Student: The target is a DUF3104 domain-containing protein from the cyanobacterium Euhalothece natronophila, and the stretch used may be one domain of it. The binder is an antibody Fv, a heavy and a light variable domain.
Target sequence: MSDENHTVFYGLRTEPDTDSPMQVAMVVNMGGDPLTVTLGDWLQLDLEEWEIAIASPGVTIEDLHAFELSDSQGVLLKPKKQ
Starting design: VH: QVQLQQSGADLVRPGASVKLSCTASGFIFPGLSIHWVKQRPEQGLEWIGRINLYRGTAKYAPKFQDKATLTADTSSNTAYLQLSSLTSEDTAVYYCGRNNDKISWGQGTTLTVSS VL: DIVMTQSQKLMSTSVGDRVSITCKASQIVKNRLAWYQQKPGQSPKPLIYLASFRDTGVPDRFTGSGSGTDFTLTINNVQSDDLADYFCLQLLDYPFTFGAGTKLELK

Backbone model:
């Protein structure tokens, strides 16, 4: 899902106070150059059901489907509340 | 890379029901959605609906809301399209596809409804 | 429903030519527009997504452009292998809707 200069993670986390595991996805640009990220293709996600939880300082996202990350920037996504 | 394998061609009688399958293999992200479309030569491609394999939730095109039922089995990574009360208008090739900013299709399943 | 119109049903071309295939949406679809190639007896093959991004393995002689309502697929240096049906798909709002297609054939 990622090449050697880009890292994609996702996982399940069980919270003591919830009945459902939480899934998150993360993309980080480790490649040195600015990168256009196409999350729907990269993560195979239905982006209508996901939202940004955390973004690195300086990240501007006008379109979740395609946006730019500078070197060492990343984003963390979480499922939208049902 | 996720591969989609669809069930084989089927020949059924009017009035019956049929259940077509679409199995995903390879590395599958949580939250993968499977779309279904119908293709006929005169009518082109029509989107039937989609189902989220993780949540099991489906959305339908209004035209297909009383014709199609989408279900999923997360243990086998298989999505199903059930078509009810079959008529000759249901004769078509049906594709499943995985969701992202493009849809990548399986090989298609030919359904023939004939008396 | 968003109507996707491909005004040219059939286009004749020669090997080596440049061809532009258009797709017009009845309302704004932003960049949620994909282009597909389909040959007889085959599944549609994705070419372009988000209006302008090439799918993996698609030659760079295929380019997508446009946004909003007016979209163009351009094929430079047409090859005989490019003779196929081409159609667009909007992926902004349900129900997702397809153009009727443009058949590219050799003069």
């Amino acid at each position: 899902m990622s090449d050697e200069n880009h890292t994609v993670f996702y996982g399940l986390r069980t919270e003591p106070d919830t009945d459902s595991p939480m899934q998150v996805a993360m993309v980080v640009n480790m490649g040195g150059d600015p990168l256009t990220v196409t999350l729907g293709d990269w993560l195979q996600l239905d982006l209508e059901e996901w939202e940004i939880a955390i973004a690195s300082p300086g990240v501007t996202i006008e379109d979740l489907h395609a946006f730019e990350l500078s070197d060492s920037q990343g984003v963390l996504l979480k499922p939208k509340k049902q | 890379q996720v591969q989609l394998q669809q069930s084989g061609a089927d020949l059924v009688r009017p009035g019956a029901s049929v259940k077509l399958s679409c199995t995903a293999s390879g590395f599958i992200f949580p939250g993968l959605s499977i779309h279904w479309v119908k293709q006929r030569p005169e009518q082109g491609l029509e989107w039937i609906g989609r189902i989220n394999l993780y949540r099991g939730t489906a959305k339908y095109a209004p035209k297909f809301q009383d014709k199609a039922t989408l279900t999923a089995d997360t243990s086998s990574n298989t999505a199903y399209l059930q078509l009810s009360s079959l008529t000759s208008e249901d004769t078509a090739v049906y594709y499943c596809g995985r969701n992202n900013d493009k849809i990548s299709w399986g090989q298609g399943t030919t359904l023939t409804v004939s008396s | 429903d968003i109507v996707m119109t491909q005004s040219q049903k059939l286009m004749s071309t020669s090997v080596g030519d440049r061809v532009s295939i258009t797709c017009k949406a009845s309302q704004i679809v932003k960049n949620r527009l994909a282009w597909y190639q389909q040959k007889p007896g085959q599944s549609p093959k994705p070419l372009i997504y988000l209006a302008s991004f090439r799918d993996t393995g698609v030659p760079d002689r295929f380019t997508g452009s446009g946004s909003g309502t007016d979209f163009t697929l351009t094929i430079n240096n047409v090859q005989s292998d490019d003779l196929a049906d081409y159609f667009c798909l909007q992926l902004l709002d349900y129900p997702f809707t397809f153009g009727a297609g443009t058949k590219l054939e050799l003069k």
What does the binding site look like?

Tutor: It mixes helix, strand and loop, and much of it is acidic: target Asp41, Asp46, Glu48, Glu49 and Asp63. Around these lie nonpolar and aromatic residues such as Tyr10, Leu45 and Trp50, with polar Thr38, Gln44 and His65. The starting antibody answers with heavy Arg50, Arg55 and Lys102 and light Arg32, all salt-bridged to acids, while heavy Phe27 and Phe29 and light Phe53 supply packing. Residues are numbered sequentially along each chain. Structures and binding changes alike come from a computational model judging predicted interfaces; nothing here is measured.

Student: Take a variant with two heavy-chain mutations, tyrosine 54 to threonine in CDR-H2 and asparagine 100 to lysine in CDR-H3. How does it do?

Tutor: It is expected to be a weaker binder, so the parent sequence stays. In the parent, heavy Tyr54 packs on target Gln23, and heavy Asn100 only grazes Gly40 and Leu45. The variant's modelled complex is too uncertain to read new contacts. Losing an aromatic ring at 54 may contribute, but the two mutations can't be separated.

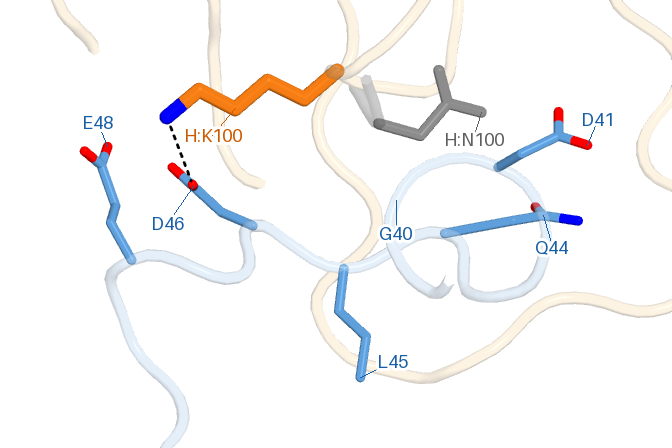
Heavy asparagine 100 to lysine, with the old side chain in gray, the new one in orange and target residues Gly40, Asp41, Gln44, Leu45, Asp46 and Glu48 in blue. Throughout, dashed lines are the polar contacts of just the one model drawn; the text follows the consensus of the predictions, so the two can differ.

Student: What if heavy tyrosine 54 becomes tryptophan instead, alongside heavy aspartate 101 to alanine in CDR-H3?

Tutor: The model predicts diminished binding here too, and the parent sequence is kept. Heavy Asp101 hydrogen-bonds to target His65 and packs against it. Alanine has no polar side chain to replace that bond, which is a plausible cause, though the tryptophan may share the blame. No reliable pose shows what either new residue does.

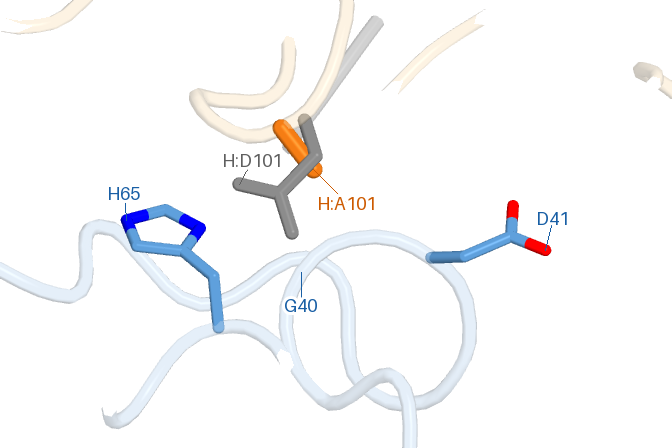
Heavy aspartate 101 to alanine, beside target residues Gly40, Asp41 and His65.

Student: And heavy tyrosine 54 to alanine, paired with heavy asparagine 99 to methionine in CDR-H3?

Tutor: Predicted affinity is essentially unchanged, and the parent sequence stays. Neither new side chain holds a lasting contact: Ala54 gives up the packing on target Gln23, and Met99 loses only a light touch on Gln44 and Leu45. Elsewhere, heavy Asn52 gains a hydrogen bond to Asp46 while heavy Arg50 loses its salt bridge there. Perhaps such gains and losses offset each other.

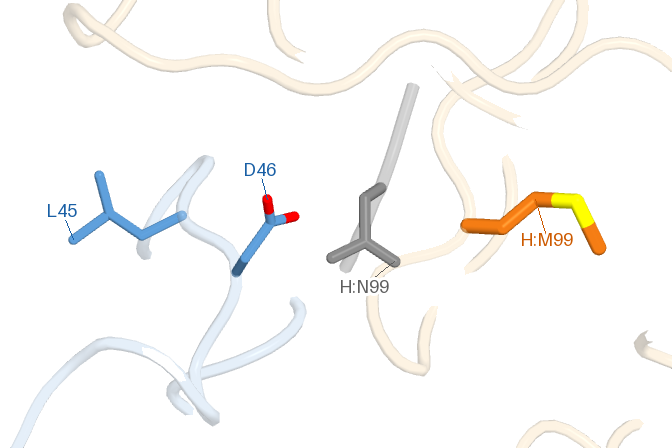
Heavy asparagine 99 to methionine, beside target residues Leu45 and Asp46.

Student: Staying in CDR-H3, how about heavy arginine 98 to proline with heavy asparagine 99 to tyrosine?

Tutor: This one is predicted to boost binding, so it becomes the parent sequence, now carrying Pro98 and Tyr99. Tyr99 packs on target Asp46, where asparagine made only weak contact with its neighbors, and heavy Asn100 now packs on Gln44. Pro98 touches nothing steadily. The larger aromatic side chain may help, but the pair arrives together. The gain also comes despite losing heavy Arg50's salt bridge to Asp46 and heavy Tyr54's packing on Gln23.

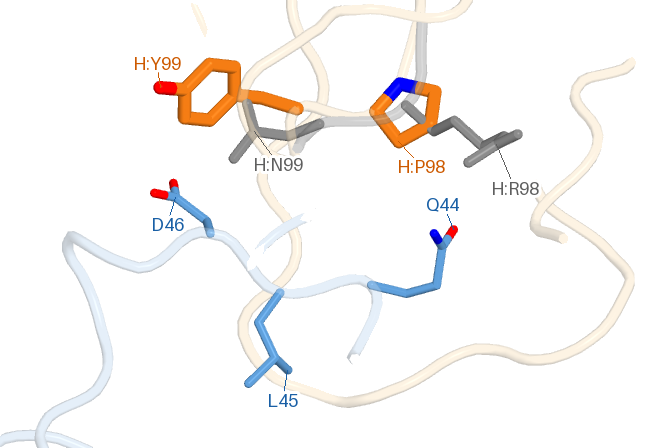
Heavy arginine 98 to proline and asparagine 99 to tyrosine, beside target residues Gln44, Leu45 and Asp46.

Student: Now a single mutation in CDR-H1: heavy serine 33 to asparagine. Does it bind better or worse?

Tutor: Much worse, by the model: predicted affinity falls sharply, and the parent sequence stands. Heavy Ser33 hydrogen-bonds to target Asp46. Asparagine is also polar and could in principle do the same, so the contacts don't explain the size of the drop, and the variant yields no dependable pose to consult.

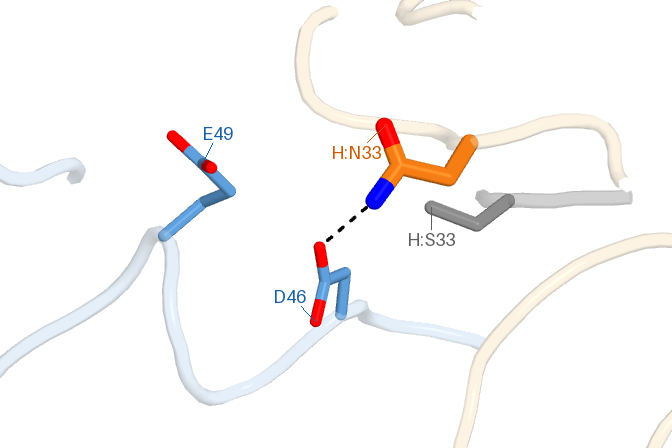
Heavy serine 33 to asparagine, beside target residues Asp46 and Glu49.

Student: Next, three heavy-chain mutations: phenylalanine 27 to tryptophan and proline 30 to methionine in CDR-H1, and aspartate 101 to leucine in CDR-H3.

Tutor: Together they are far less likely to bind, by the model, so nothing carries forward. In the parent, Phe27 packs on target Tyr10, Pro30 packs on Gln23, and Asp101 hydrogen-bonds to His65. Leucine cannot form that bond through its side chain, which may matter, but three changes at once leave the cause open. The new arrangement is too uncertain to describe.

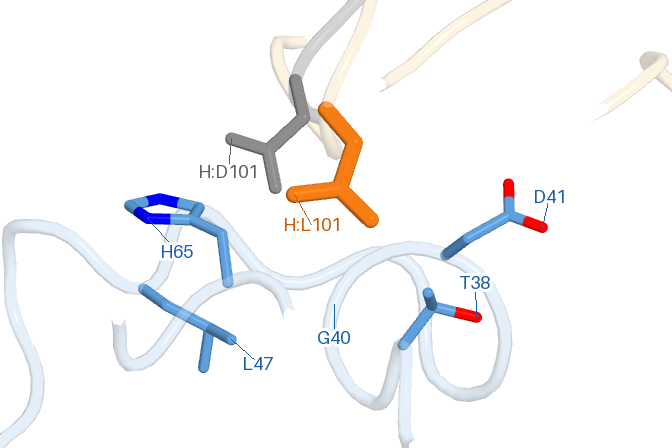
Heavy aspartate 101 to leucine, beside target residues Thr38, Gly40, Asp41, Leu47 and His65.

Student: What about the light chain? Try tyrosine 49, a framework residue, to arginine.

Tutor: That is expected to reduce affinity severely, and the parent sequence is unchanged. Light Tyr49 packs on target Thr38 and Asp41 and hydrogen-bonds to both. Arginine's positive charge might seem suited to Asp41, yet the prediction goes the other way. With no trustworthy pose, the reason stays unclear.

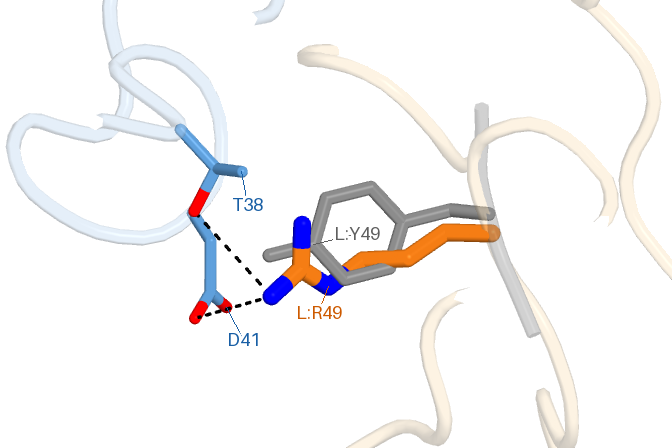
Light tyrosine 49 to arginine, beside target residues Thr38 and Asp41.

Student: Back to CDR-H3, with heavy tyrosine 99 to isoleucine and heavy lysine 102 to histidine?

Tutor: It is predicted to be a weaker binder, so Tyr99 and Lys102 remain. Ile99 loses the packing on target Asp46, and His102 packs on Asp41 where lysine forms a salt bridge. The likely reason is a poorer match to those two acids, though the mutations' shares are unknown. Light Asn31 also loses its hydrogen bond to Asp63.

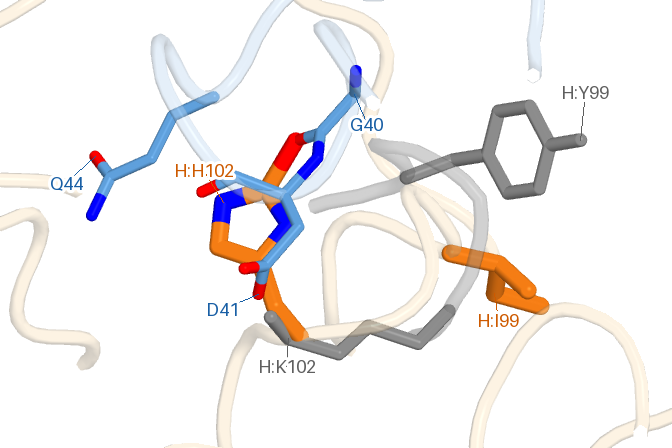
Heavy tyrosine 99 to isoleucine and lysine 102 to histidine, with the old binder laid onto the new pose, beside target residues Gly40, Asp41 and Gln44.

Student: Light arginine 32, in CDR-L1, to proline: what happens?

Tutor: Predicted affinity falls a long way, and the mutation is dropped. Light Arg32 makes a salt bridge with target Asp63 and both bonds to and packs on His65. Proline has no charge to offer Asp63, which probably accounts for much of the loss, since this is the only change.

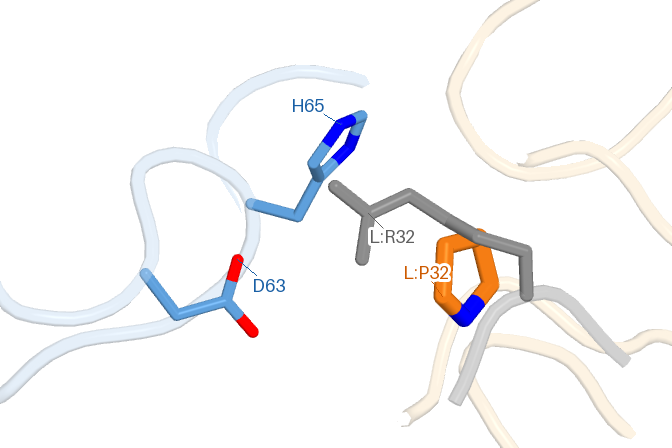
Light arginine 32 to proline, beside target residues Asp63 and His65.

Student: And its neighbor, light asparagine 31 to arginine, together with light leucine 50 to alanine in CDR-L2?

Tutor: This variant is far less likely to bind, by the model, and the parent sequence holds. Asn31 hydrogen-bonds to target Asp63, while Leu50 packs on Thr38 and His65. Alanine is smaller and would probably pack less well, but the arginine changes too, so neither can be singled out. The modelled pose is too shaky to say more.

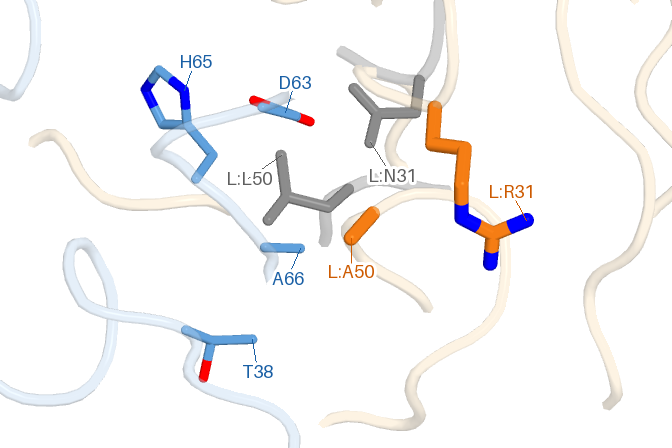
Light asparagine 31 to arginine and leucine 50 to alanine, beside target residues Thr38, Asp63, His65 and Ala66.

Student: Consider heavy arginine 50 to lysine in CDR-H2, on its own.

Tutor: Predicted binding barely moves, so arginine stays. In the current parent, Arg50 just brushes target Glu49; Lys50 forms salt bridges with Asp46 and Glu48. Both side chains are positive, which may be why the swap is tolerated, but the contacts don't show why the extra salt bridges bring no predicted gain.

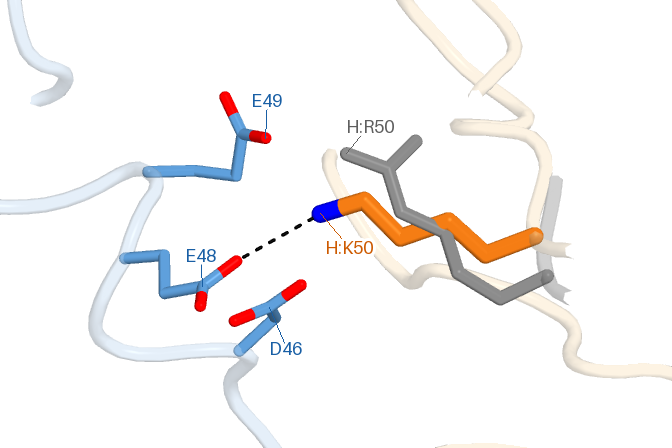
Heavy arginine 50 to lysine, beside target residues Asp46, Glu48 and Glu49.

Student: Then heavy arginine 55 to phenylalanine, also in CDR-H2, with light phenylalanine 53 to proline in CDR-L2?

Tutor: The model expects a much weaker binder, and both mutations are set aside. Arg55 forms a salt bridge with target Glu49 and packs on Gln82; light Phe53 packs on Thr36, Thr38 and Ala66. One mutation removes a charge and the other an aromatic ring, and either loss could hurt. No firm new contacts can be read.

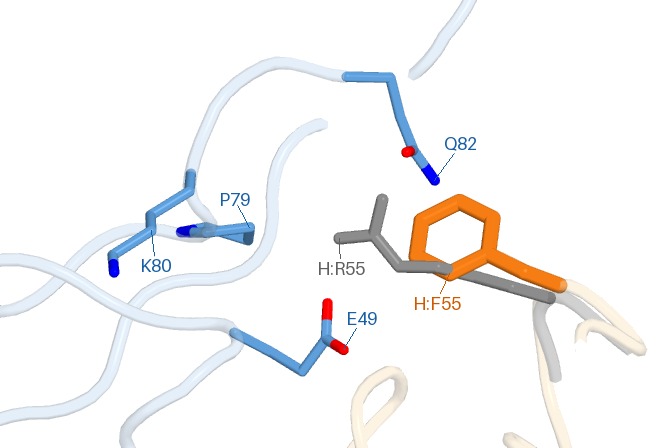
Heavy arginine 55 to phenylalanine, with the variant laid onto the earlier design's pose, beside target residues Glu49, Pro79, Lys80 and Gln82.

Student: Could heavy phenylalanine 27 to tryptophan be tried alone?

Tutor: Yes, and alone it is predicted to diminish binding, so phenylalanine is retained. Phe27 packs on target Tyr10, whereas Trp27 settles on no target residue. Both are aromatic, so the larger size of tryptophan may be what fits poorly.

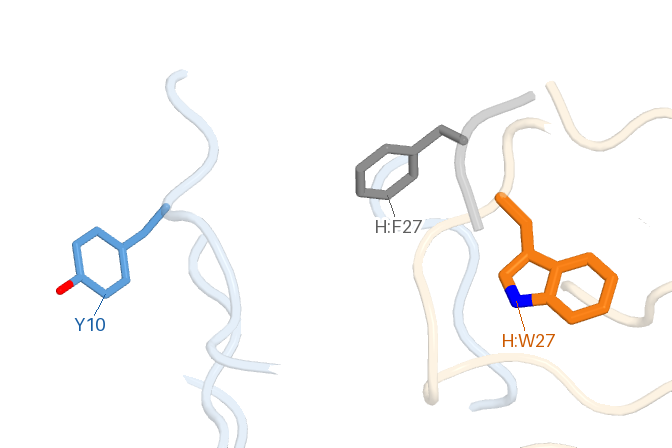
Heavy phenylalanine 27 to tryptophan, beside target residue Tyr10.

Student: Here is a triple: heavy phenylalanine 27 to isoleucine, heavy arginine 55 to lysine, and light arginine 32 to glutamate.

Tutor: Predicted affinity drops heavily, and the parent sequence continues. Light Arg32 pairs with target Asp63, so glutamate would put like charge there, a likely problem. Still, Phe27's packing on Tyr10 and Arg55's salt bridge to Glu49 are disturbed in the same variant, and its pose is unreliable.

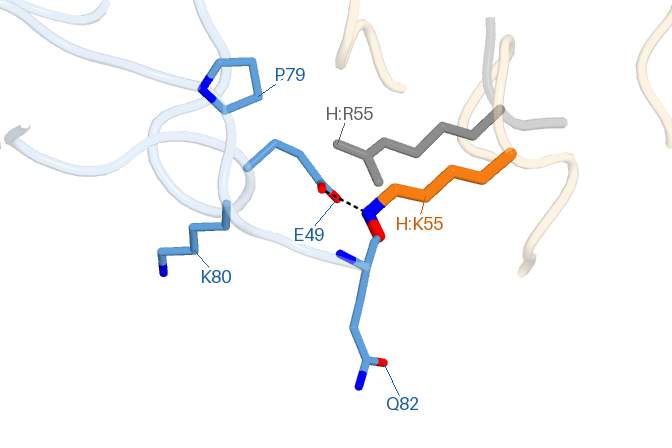
Heavy arginine 55 to lysine, beside target residues Glu49, Pro79, Lys80 and Gln82.

Student: Another triple: heavy phenylalanine 29 to methionine and serine 33 to asparagine, both in CDR-H1, plus light tyrosine 49 to leucine.

Tutor: It is expected to enhance affinity, and all three mutations enter the parent sequence. Heavy Met29 keeps the packing on target Tyr10 and Leu45 and adds Gln23 and Trp50. Asn33 hydrogen-bonds to Glu49 as well as Asp46. Light Leu49 still packs on Asp41 but gives up tyrosine's hydrogen bonds. Broader nonpolar packing by methionine may help, though no single mutation earns the credit. Asn33 alone was predicted to be harmful, so its effect seems to depend on its companions.

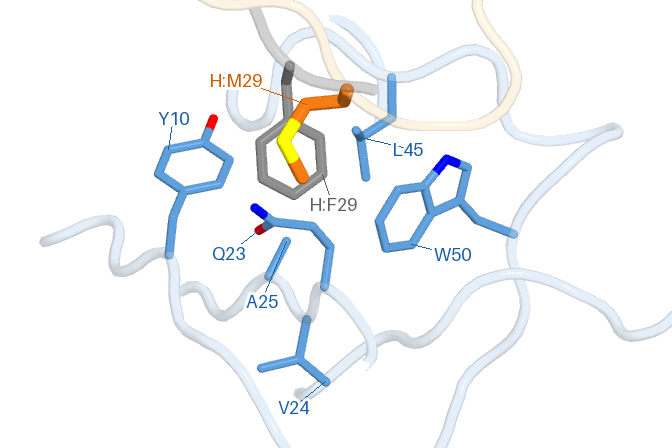
Heavy phenylalanine 29 to methionine, beside target residues Tyr10, Gln23, Val24, Ala25, Leu45 and Trp50.

Student: With that parent, what do heavy tyrosine 99 to arginine and heavy aspartate 101 to histidine do?

Tutor: They make a far weaker binder, by prediction, and are not kept. Tyr99 packs on target Asp46, and Asp101 hydrogen-bonds to His65. Histidine lacks aspartate's negative charge, which may weaken that pairing, but Arg99 could equally be at fault. The contacts of the new residues can't be trusted.

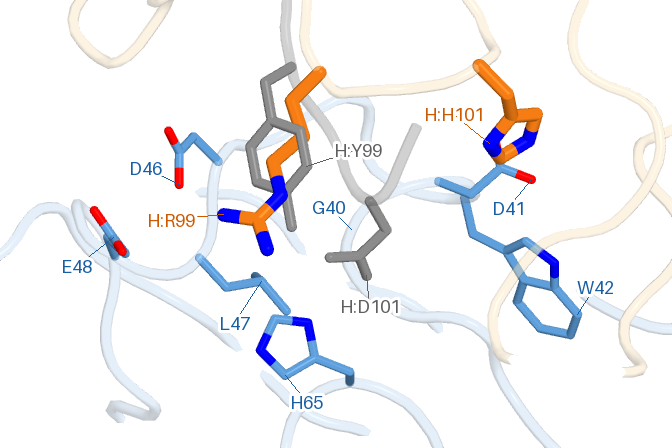
Heavy tyrosine 99 to arginine and aspartate 101 to histidine, with the variant laid onto the earlier design's pose, beside target residues Gly40, Asp41, Trp42, Asp46, Leu47, Glu48 and His65.

Student: Or heavy tyrosine 99 to leucine with light phenylalanine 53 to isoleucine?

Tutor: Again the model predicts a large loss of binding, and the parent sequence is untouched. Tyr99 packs on target Asp46 and light Phe53 on Thr36 and Thr38. Both mutations swap an aromatic ring for an aliphatic chain, a plausible shared weakness, but their effects can't be divided and the pose is unclear.

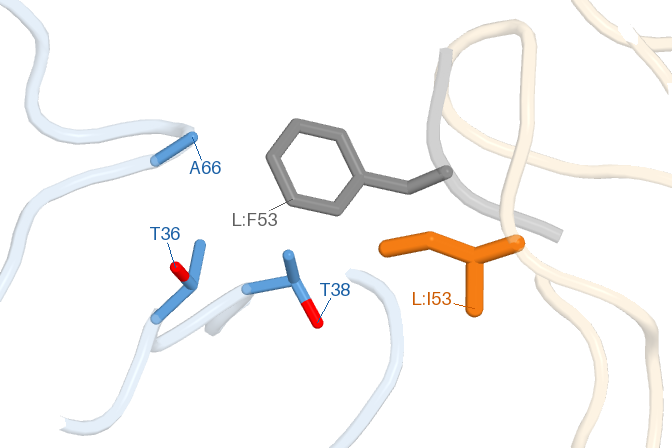
Light phenylalanine 53 to isoleucine, beside target residues Thr36, Thr38 and Ala66.

Student: What does heavy proline 98 to arginine do, with Tyr99 left in place?

Tutor: Predicted affinity rises, and Arg98 joins the parent sequence. Pro98 has no steady partner, while Arg98 hydrogen-bonds to target Gln44, a polar match that likely helps. Around it, heavy Lys59 gains a salt bridge with Glu48 and Asn33 packs on Glu49, while Asp101 shifts its packing from His65 to Gly40.

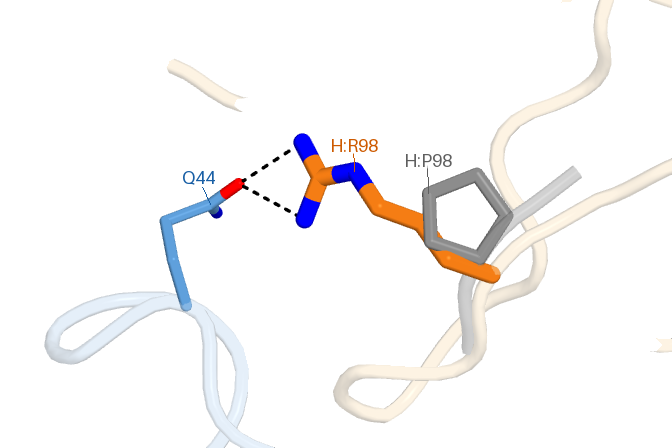
Heavy proline 98 to arginine, beside target residue Gln44.

Student: Which design is best overall, then?

Tutor: This last variant. It is predicted to be a far stronger binder than the starting design, though its modelled interface earns only moderate confidence. It differs from the start by heavy Met29, Asn33 and Tyr99 and light Leu49; heavy 98 is arginine again.
Final design: VH: QVQLQQSGADLVRPGASVKLSCTASGFIMPGLNIHWVKQRPEQGLEWIGRINLYRGTAKYAPKFQDKATLTADTSSNTAYLQLSSLTSEDTAVYYCGRYNDKISWGQGTTLTVSS VL: DIVMTQSQKLMSTSVGDRVSITCKASQIVKNRLAWYQQKPGQSPKPLILLASFRDTGVPDRFTGSGSGTDFTLTINNVQSDDLADYFCLQLLDYPFTFGAGTKLELK

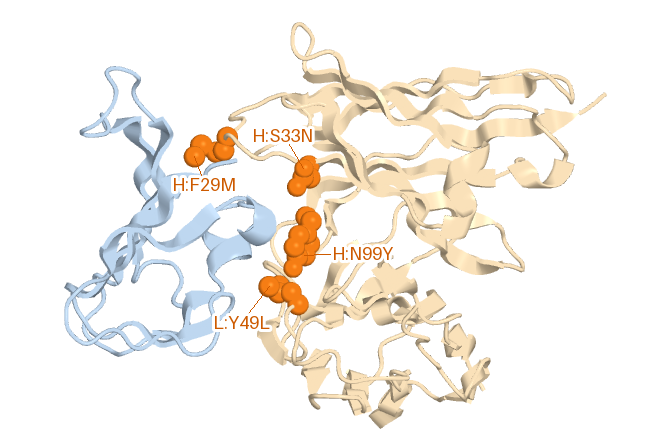
The whole final complex, with the target in pale blue, the binder in pale orange, and the side chains that differ from the start as orange spheres.

Student: So what does this target want from a binder?

Tutor: The predictions favor positive charge facing its acids. Light Arg32 opposite Asp63 has the clearest support, because proline alone is very costly there. Heavy Arg50 tolerates lysine. Heavy Arg55, Lys59 and Lys102 also form salt bridges; changes at 55 and 102 accompany losses, but only in combinations. Charge alone isn't enough, though: arginine at light 49 is strongly disfavored, while leucine there appears in an improved variant.

For packing, they favor phenylalanine at heavy 27 against Tyr10, with tryptophan best avoided. Methionine at heavy 29, tyrosine at heavy 99, and phenylalanine and leucine at light 53 and 50 look suitable, with less certainty because other mutations came along. Heavy Tyr54 seems dispensable, since alanine appears there without a predicted loss.

Among polar positions, heavy Arg98 suits Gln44, and heavy Asp101 is worth keeping for His65, as every variant that replaces it loses, always with other changes present. Heavy Asn33 is best treated as dependent on its surroundings. Above all, avoid removing charge or aromatic packing at these contacts without testing each mutation alone.